# Fitting an antibody to the surface of TusB

How does an antibody cover a surface where greasy and charged groups lie side by side? This site on TusB, a sulfurtransferase complex subunit from Pseudomonadota, mixes leucines, prolines and tyrosines with arginines and acidic residues. Burying the nonpolar parts is generally favorable, but polar groups that lose their water need new partners.

The target sequence is: MLHIINKATPDASLEQCRTLIDPQQDAVLLMADGVLSALASYAYWPQSLAVFALSRDIEARAINAYLAPHIQIIDDAGFVALTEQHAQSISW

The starting antibody Fv is: VH: EVQLQQSGAELVRPGALVKLSCKASGFTSDFYALHWVKQRPEQGLELIGWINIENGKAIYDPKFQDKASITADTSSNTAYLQLSSLTSEDTAVYYCAREKYFFADYWGQGTTLTVSS VL: DIKMTQSPSSMSASLGESVTITCKASRDISGIFSWYQQKPWKSPKTLIYYTDHLADGVPSRFSGSGSGQDYSLTISSLESDDTATYYCLQLLSELLTFGSGTKLELK

The two are predicted to dock like this:
Amino acid sequence: MLHIINKATPDASLEQCRTLIDPQQDAVLLMADGVLSALASYAYWPQSLAVFALSRDIEARAINAYLAPHIQIIDDAGFVALTEQHAQSISW
Amino acid sequence: EVQLQQSGAELVRPGALVKLSCKASGFTSDFYALHWVKQRPEQGLELIGWINIENGKAIYDPKFQDKASITADTSSNTAYLQLSSLTSEDTAVYYCAREKYFFADYWGQGTTLTVSS
Amino acid sequence: DIKMTQSPSSMSASLGESVTITCKASRDISGIFSWYQQKPWKSPKTLIYYTDHLADGVPSRFSGSGSGQDYSLTISSLESDDTATYYCLQLLSELLTFGSGTKLELK
Repeated sequence: MLHIINKATPDASLEQCRTLIDPQQDAVLLMADGVLSALASYAYWPQSLAVFALSRDIEARAINAYLAPHIQIIDDAGFVALTEQHAQSISW
Repeated sequence: EVQLQQSGAELVRPGALVKLSCKASGFTSDFYALHWVKQRPEQGLELIGWINIENGKAIYDPKFQDKASITADTSSNTAYLQLSSLTSEDTAVYYCAREKYFFADYWGQGTTLTVSS
Repeated sequence: DIKMTQSPSSMSASLGESVTITCKASRDISGIFSWYQQKPWKSPKTLIYYTDHLADGVPSRFSGSGSGQDYSLTISSLESDDTATYYCLQLLSELLTFGSGTKLELK
């Protein structure tokens, strides 16, 4: 299951997402303002979870140097590959 | 209901050691940053440091690196601030705080520490 | 370290007026920035996060703005209940830093 996060100020549904994710089967893709959840200062995503962030959105916000170390930065080709690897996706 | 409940006021002598607590309740997730903030009488807010609850790693402001130790017990949802070698400059109110939805915070009620000769 | 320079340190204003408090970061912090209100004898309370998002229960007469290094809090239609000290905070780096505070008193 691919979980897609595209907003900076998630509601209770994102907290629910975080509690329901299976780190062995699921992945998270951060795009747009959702990349702010990748900041090390926030400590939001567990280290065991595969978390990807879109490079153009990271660069647009100038936060490259502040990301949690387990966040994987991907370009548009990586985004397409990730969506092909997961038969189902949920946007939160 | 989300709540941060801090331990009661402390009166201690210089050179002593104290351990303050902050118990979290009503949160639906185990993955958060918990911050400790110091405020001396009629002074501003200063970050002491924070702890990643998932891995137990603490980050300290350099000013407090040799003063403070931040730990957590996930089984009881309680974070701790230990302060050592107390002096009158450690007389302050100590707050714990947690972020909600990235940047929104919950704050504890504060714990007053008085270091009296 | 990201230094936050908050001004003014104190101000007085009359009921119904508008005031603006400013914070300048020592580098671009990309809007990862919050405002807190602390009333006498109370814990701090989040007013605004991510530059301009109102926290729950905060009246719309509070507003935030800014980008890059420069951020401001505007309080319109001042009420007596707004007597407090206001702090800014950057949350971009792991060493979070507060501004020195602005004490607001109503005449």

Numbering runs sequentially along each chain, without an antibody numbering scheme. Antibody residues are marked VH or VL, and unmarked residues belong to TusB. Every structure and every change in binding described here comes from computation, not measurement. Each step is compared with the reference, the best design so far.

## VH Phe31Leu

What is your call on VH Phe31Leu: keep, cut, or indifferent? Indifferent; predicted binding is flat.

In CDR-H1, the phenylalanine rests against the target's Pro46, while leucine finds no lasting partner. That ring contact appears dispensable, and the starting design remains the reference.

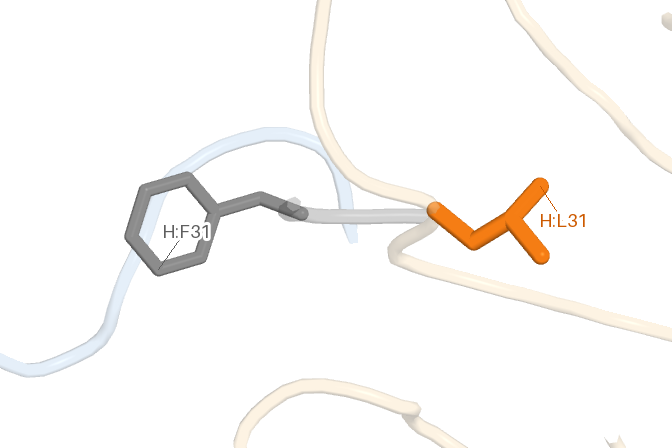
VH Phe31Leu is overlaid in the new pose, old side chain gray and new orange, with no target residue (blue in other close-ups) near enough to draw. The close-ups each come from a single predicted structure, whose polar contacts are dashed; some don't hold up in repeat predictions, and the text doesn't count them.

## VH Phe31Asn

What should we expect from VH Phe31Asn? Binding is predicted to be comparable to the reference.

The small amide touches Tyr44 instead of Pro46, and VH Ser29 loses its hydrogen bond to Arg18. The position seems to tolerate a polar residue without profiting from it, so the mutation is left behind.

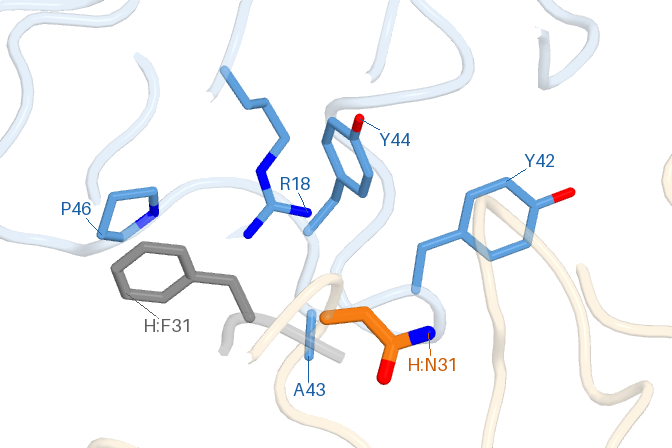
VH Phe31Asn is shown with target Arg18, Tyr44 and Pro46.

## VH Phe31Val and VL Ser93Gly

Is the variant with VH Phe31Val and VL Ser93Gly predicted to bind more strongly? Yes, and it becomes the reference.

Valine preserves the Pro46 contact, and its backbone hydrogen-bonds to Arg18. In CDR-L3, serine lies against Tyr66, whereas glycine only grazes Tyr66 and Ser41. VL Tyr50 gains contact with Asp33, while VL Leu91 loses its backbone bond to Ser41 and VL Glu94 leaves Ala40. Smaller residues may let the loops settle differently, but neither mutation can claim the gain alone.

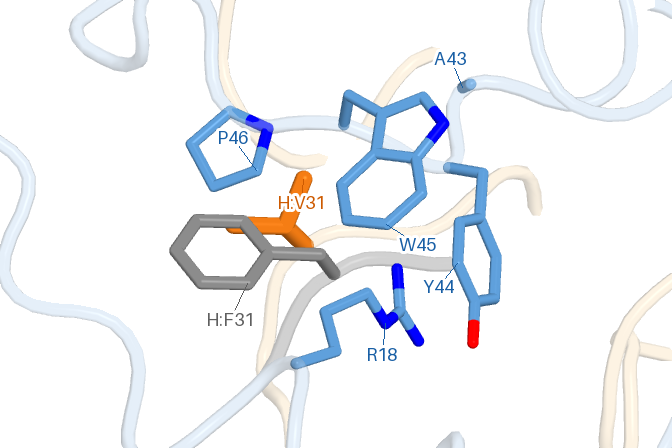
VH Phe31Val is shown with target Arg18 and the stretch from Ala43 to Pro46.

## VH Glu54Ile

Is VH Glu54Ile a help, a hindrance, or neither? A large hindrance to predicted binding, and it is dropped.

This CDR-H2 glutamate lies against Pro46 and Gln47 and hydrogen-bonds to the Gln47 backbone. An isoleucine side chain cannot make that bond, which plausibly contributes to the loss. The variant cannot be placed reliably on the target, however, so its contacts are unknown.

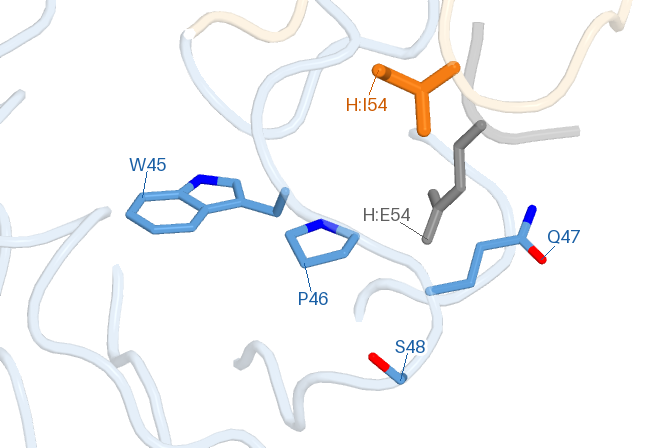
VH Glu54Ile is shown with target Trp45, Pro46, Gln47 and Ser48.

## VH Ser29Ile

Would you keep VH Ser29Ile, cut it, or shrug? Cut it; computed binding worsens sharply.

In the reference, this CDR-H1 serine only brushes Glu15 and Arg18, and the variant yields no trustworthy binding arrangement. Such light contacts do not explain so large a loss. Perhaps the loop cannot accommodate a bulky, branched side chain here.

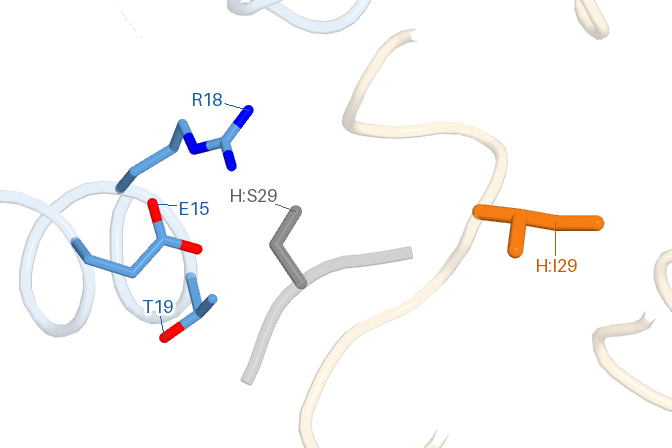
VH Ser29Ile is laid onto the reference pose beside target Glu15, Arg18 and Thr19.

## VL Leu91Asn

How should VL Leu91Asn compare with the reference? Its expected binding is about the same.

Leucine and asparagine both skim Leu39 and Ser41 from CDR-L3. With so little of either side chain engaged, polarity probably matters little. The leucine stays.

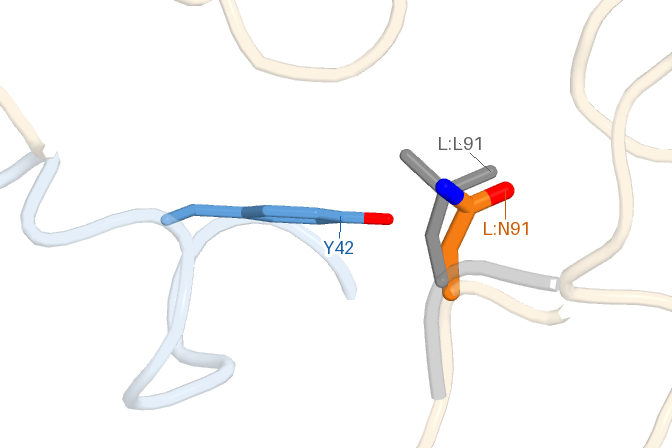
VL Leu91Asn is shown near target Tyr42.

## VH Glu99Ala and VH Phe103Leu

Do VH Glu99Ala and VH Phe103Leu together strengthen predicted binding? No, it appears comparable, and the reference stands.

Both sit in CDR-H3. Alanine gives up glutamate's salt bridge to Arg18 and most of its contact with Tyr42. Leucine loses phenylalanine's contacts with Leu36 and Leu39 and its backbone bond to Tyr42. VH Thr28 also loses a hydrogen bond to Glu15, and VH Phe102 leaves Pro10. The other chain may compensate, since VL Leu91 now touches and hydrogen-bonds to Tyr42, and VL Leu92 reaches Leu39.

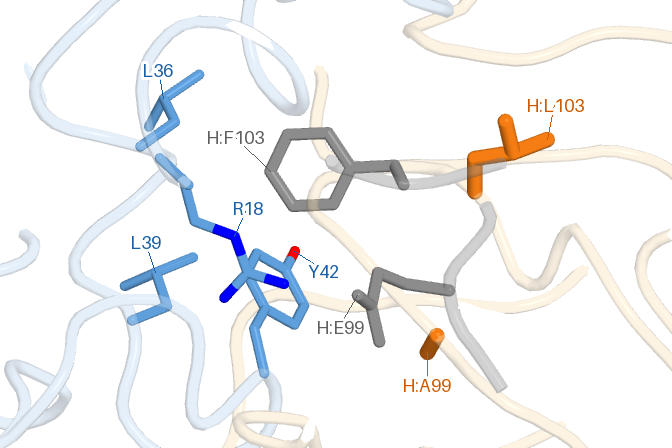
VH Glu99Ala and VH Phe103Leu are shown with target Arg18, Leu36, Leu39 and Tyr42.

## VH Glu54Gln and VH Phe102Ile

What is your verdict on VH Glu54Gln with VH Phe102Ile? A hindrance to modelled binding, so neither is kept.

Glutamine retains glutamate's contacts with Pro46 and Gln47, including the hydrogen bond. In CDR-H3, isoleucine still meets Ala8, Leu14, Ser37 and Tyr42, but lacks phenylalanine's Pro10 contact and backbone bond to Tyr42. That casts suspicion on the missing ring, although removing the glutamate's charge could also matter.

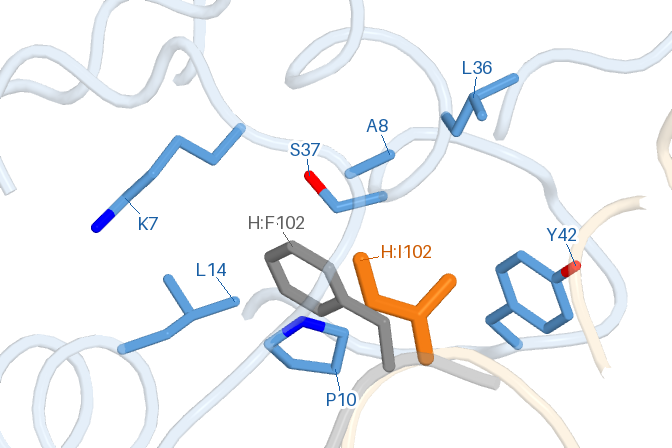
VH Phe102Ile is shown among target Ala8, Pro10, Leu14, Ser37 and Tyr42.

## VH Glu54Gly and VL Leu96Tyr

Keep, cut, or indifferent for VH Glu54Gly with VL Leu96Tyr? Cut; predicted binding worsens.

Glycine loses glutamate's hold on Pro46 and Gln47, and VH Phe102 slips away from Pro10, Leu14 and Ser37. The CDR-L3 tyrosine, like the leucine before it, hardly reaches Ser41. The glycine is the likelier cause, though the pairing leaves that unproven.

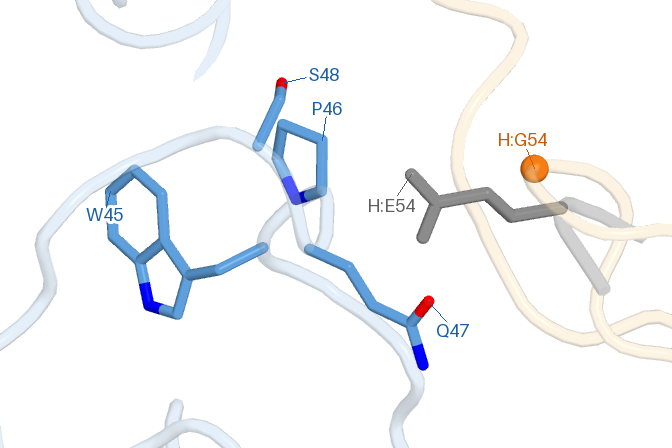
VH Glu54Gly is shown beside the target stretch from Trp45 to Ser48.

## VH Glu99Phe and VL Ser30Glu

What do you expect of VH Glu99Phe with VL Ser30Glu? Binding is predicted to improve, and both enter the reference.

In CDR-L1, serine's hydrogen bond to the Arg61 backbone gives way to a glutamate that forms a salt bridge with Arg61 and rests against it and Leu36, despite the nearby negative charge of Asp33. VH Phe99 surrenders the Arg18 salt bridge and only grazes Tyr42.

Elsewhere, VH Asn55 meets Gln47, and VH Tyr101 trades Pro10 for Leu39 and Tyr42. Hydrogen bonds from VH Thr28 to Glu15 and VL Arg27 to Tyr66 disappear. The new salt bridge is an attractive explanation, but its contribution is not isolated.

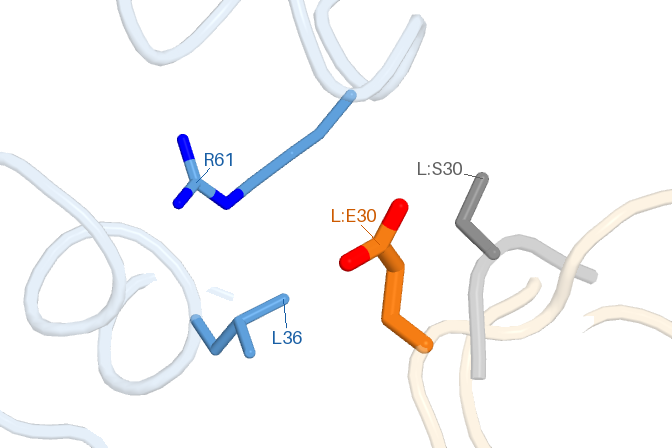
VL Ser30Glu is shown with target Leu36 and Arg61.

## VL Glu94Gln

Is the VL Glu94Gln variant predicted to bind more strongly? No, it appears comparable and is set aside.

Both CDR-L3 residues brush Ser41 and Tyr66, and glutamine also skims Ala65. VH Tyr101 exchanges Leu39 for Leu14 and VL Ile32 meets Leu36, while VH Ser29 loses a bond to Arg18 and VH Phe103 leaves Glu15. Charge at this fringe seems unimportant.

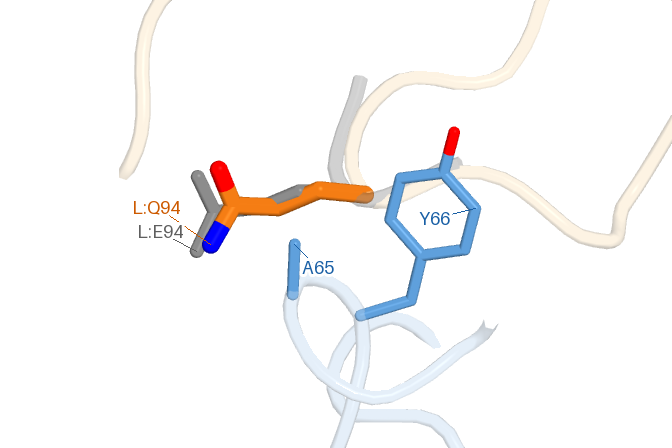
VL Glu94Gln is shown with target Ala65 and Tyr66.

## VH Val31Phe and VL Glu30Lys

Do VH Val31Phe and VL Glu30Lys help, hinder, or do neither? They hinder predicted binding severely and are discarded.

The restored phenylalanine keeps valine's Pro46 contact, and also touches Arg18 and bonds to it through the backbone. Lysine abandons Leu36 and the Arg61 salt bridge for Ala62. VH Ala33 gains Tyr42 and VL Tyr50 gains Leu36, but VH Phe102 loses Pro10 and Tyr42, and VH Tyr101 loses Leu39. A positive charge near Arg61 is the natural suspect, though the phenylalanine may share the blame.

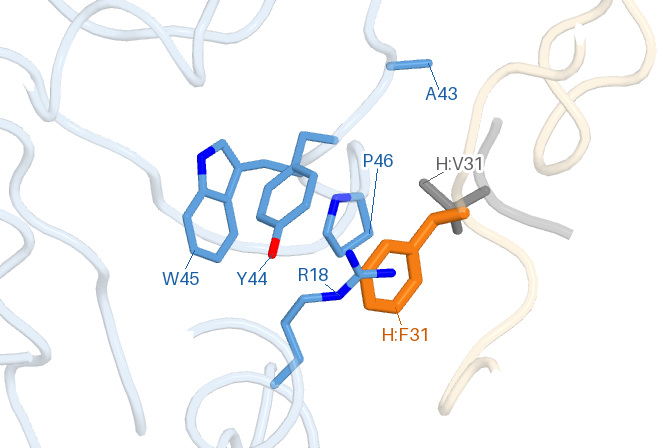
VH Val31Phe is shown with target Arg18, Tyr44, Trp45 and Pro46.

## VL Ile32Leu

What is your call on VL Ile32Leu? Keep; predicted binding improves, and this becomes the reference.

Isoleucine scarcely reaches Leu36 from CDR-L1, whereas leucine settles against it. VH Tyr101 loses its Leu39 contact along the way. Because the two side chains are isomers, the gain probably reflects shape: moving the branch one carbon outward seems to fit this nonpolar patch better.

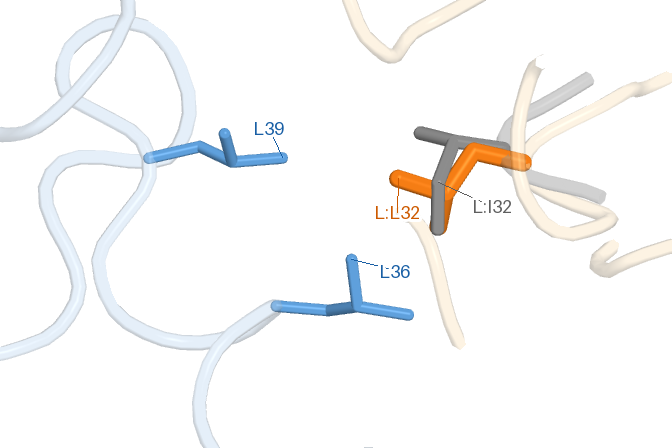
VL Ile32Leu is shown with target Leu36 and Leu39.

## VH Lys57Arg and VL Glu94Gln

Where should VH Lys57Arg with VL Glu94Gln land relative to the reference? About level in computed binding, so neither is carried forward.

The CDR-H2 lysine has no stable partner, and arginine merely skims Ala40 and Pro69. Glutamine again adds only a faint touch of Ala65 to those of Ser41 and Tyr66. Both mutations seem too peripheral to matter.

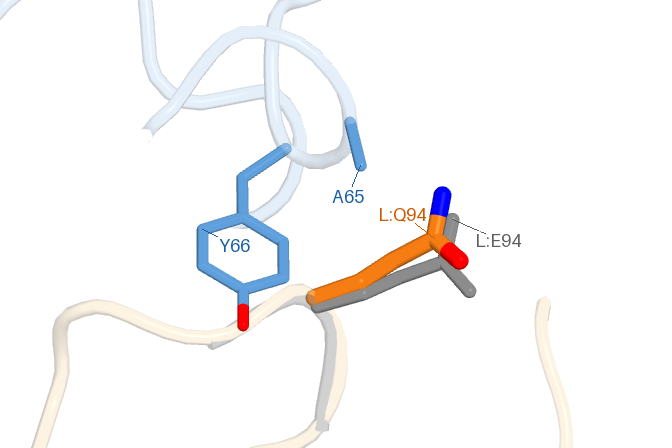
VL Glu94Gln is drawn beside target Ala65 and Tyr66.

## VH His35Met and VH Phe102Thr

Are VH His35Met and VH Phe102Thr predicted to tighten binding? No, it appears weaker, and the reference holds.

Methionine loses the CDR-H1 histidine's slight contact with Ser41. Threonine touches Ser41 and Tyr42, whereas phenylalanine spans Ala8, Thr9, Pro10 and Tyr42. VH Trp50 also leaves Ser41. New contacts from VH Val31 to Tyr44, VH Phe99 to Ser41 and VH Tyr101 to Pro10 apparently fall short. Again the ring looks valuable, and again a second mutation clouds the inference.

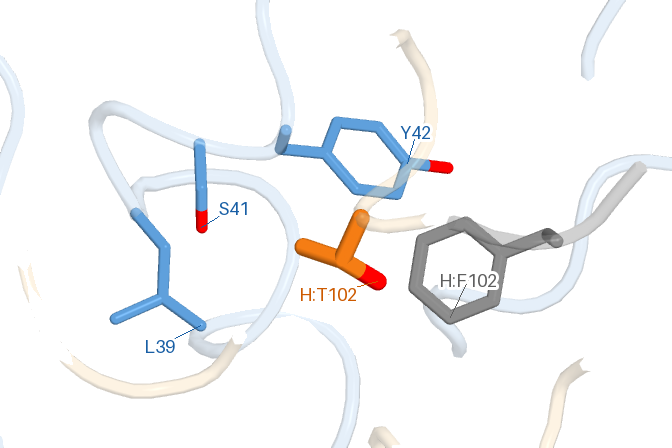
VH Phe102Thr is shown with target Leu39, Ser41 and Tyr42, the old binder laid onto the new pose.

## VH Tyr101Leu

Is VH Tyr101Leu a help, a hindrance, or neither? A hindrance to predicted binding, so tyrosine stays.

This CDR-H3 tyrosine lies against Ser41 and Tyr42, hydrogen-bonding to Ser41 and the Tyr42 backbone. Leucine touches Ser37, Tyr42 and Tyr44 but makes neither bond. Even with VL Tyr49 newly reaching Pro10, nonpolar contact seems a poor substitute for those polar partnerships.

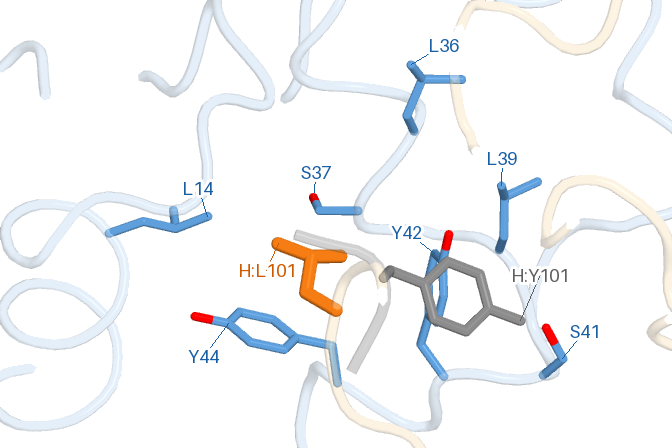
VH Tyr101Leu is shown among target Ser37, Leu39, Ser41, Tyr42 and Tyr44.

## What TusB asks of a binder

The best design overall carries VH Phe31Val, VH Glu99Phe, VL Ser30Glu, VL Ile32Leu and VL Ser93Gly. It is predicted to bind far better than the start, with a confidently modelled interface.

Its sequence is: VH: EVQLQQSGAELVRPGALVKLSCKASGFTSDVYALHWVKQRPEQGLELIGWINIENGKAIYDPKFQDKASITADTSSNTAYLQLSSLTSEDTAVYYCARFKYFFADYWGQGTTLTVSS VL: DIKMTQSPSSMSASLGESVTITCKASRDIEGLFSWYQQKPWKSPKTLIYYTDHLADGVPSRFSGSGSGQDYSLTISSLESDDTATYYCLQLLGELLTFGSGTKLELK

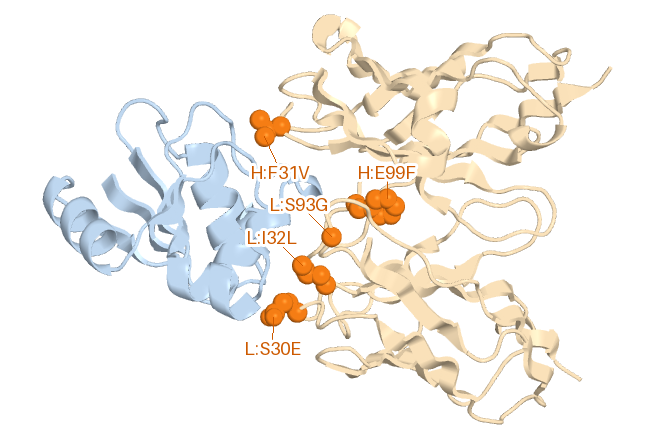
The final complex shows TusB in pale blue and the antibody in pale orange, with side chains that differ from the start as orange spheres.

At the center, the predictions favor aromatic residues: VH Tyr101 hydrogen-bonding at Ser41 and Tyr42, and VH Phe102 reaching from Ala8 and Pro10 to Tyr42. Beside the Gln47 backbone they favor a hydrogen-bonding side chain such as VH Glu54. In CDR-L1, they favor VL Leu32 against Leu36, the one gain traced to a single mutation, and an acidic VL Glu30 facing Arg61.

Around these, VH Val31 covers Pro46, VH Trp50 covers Ala40 and Ser41, and VL Leu92 meets Leu39, Ile63 and Tyr66, while the VL Gly93 backbone bonds to Ser41. The mutations tried at VH 57, VL 91 and VL 94 change little.

The predictions argue against isoleucine at VH 29 or VH 54 and leucine at VH 101. Less certainly, because those mutations come in pairs, they also argue against glycine at VH 54, losing the ring at VH 102, and a positive charge at VL 30.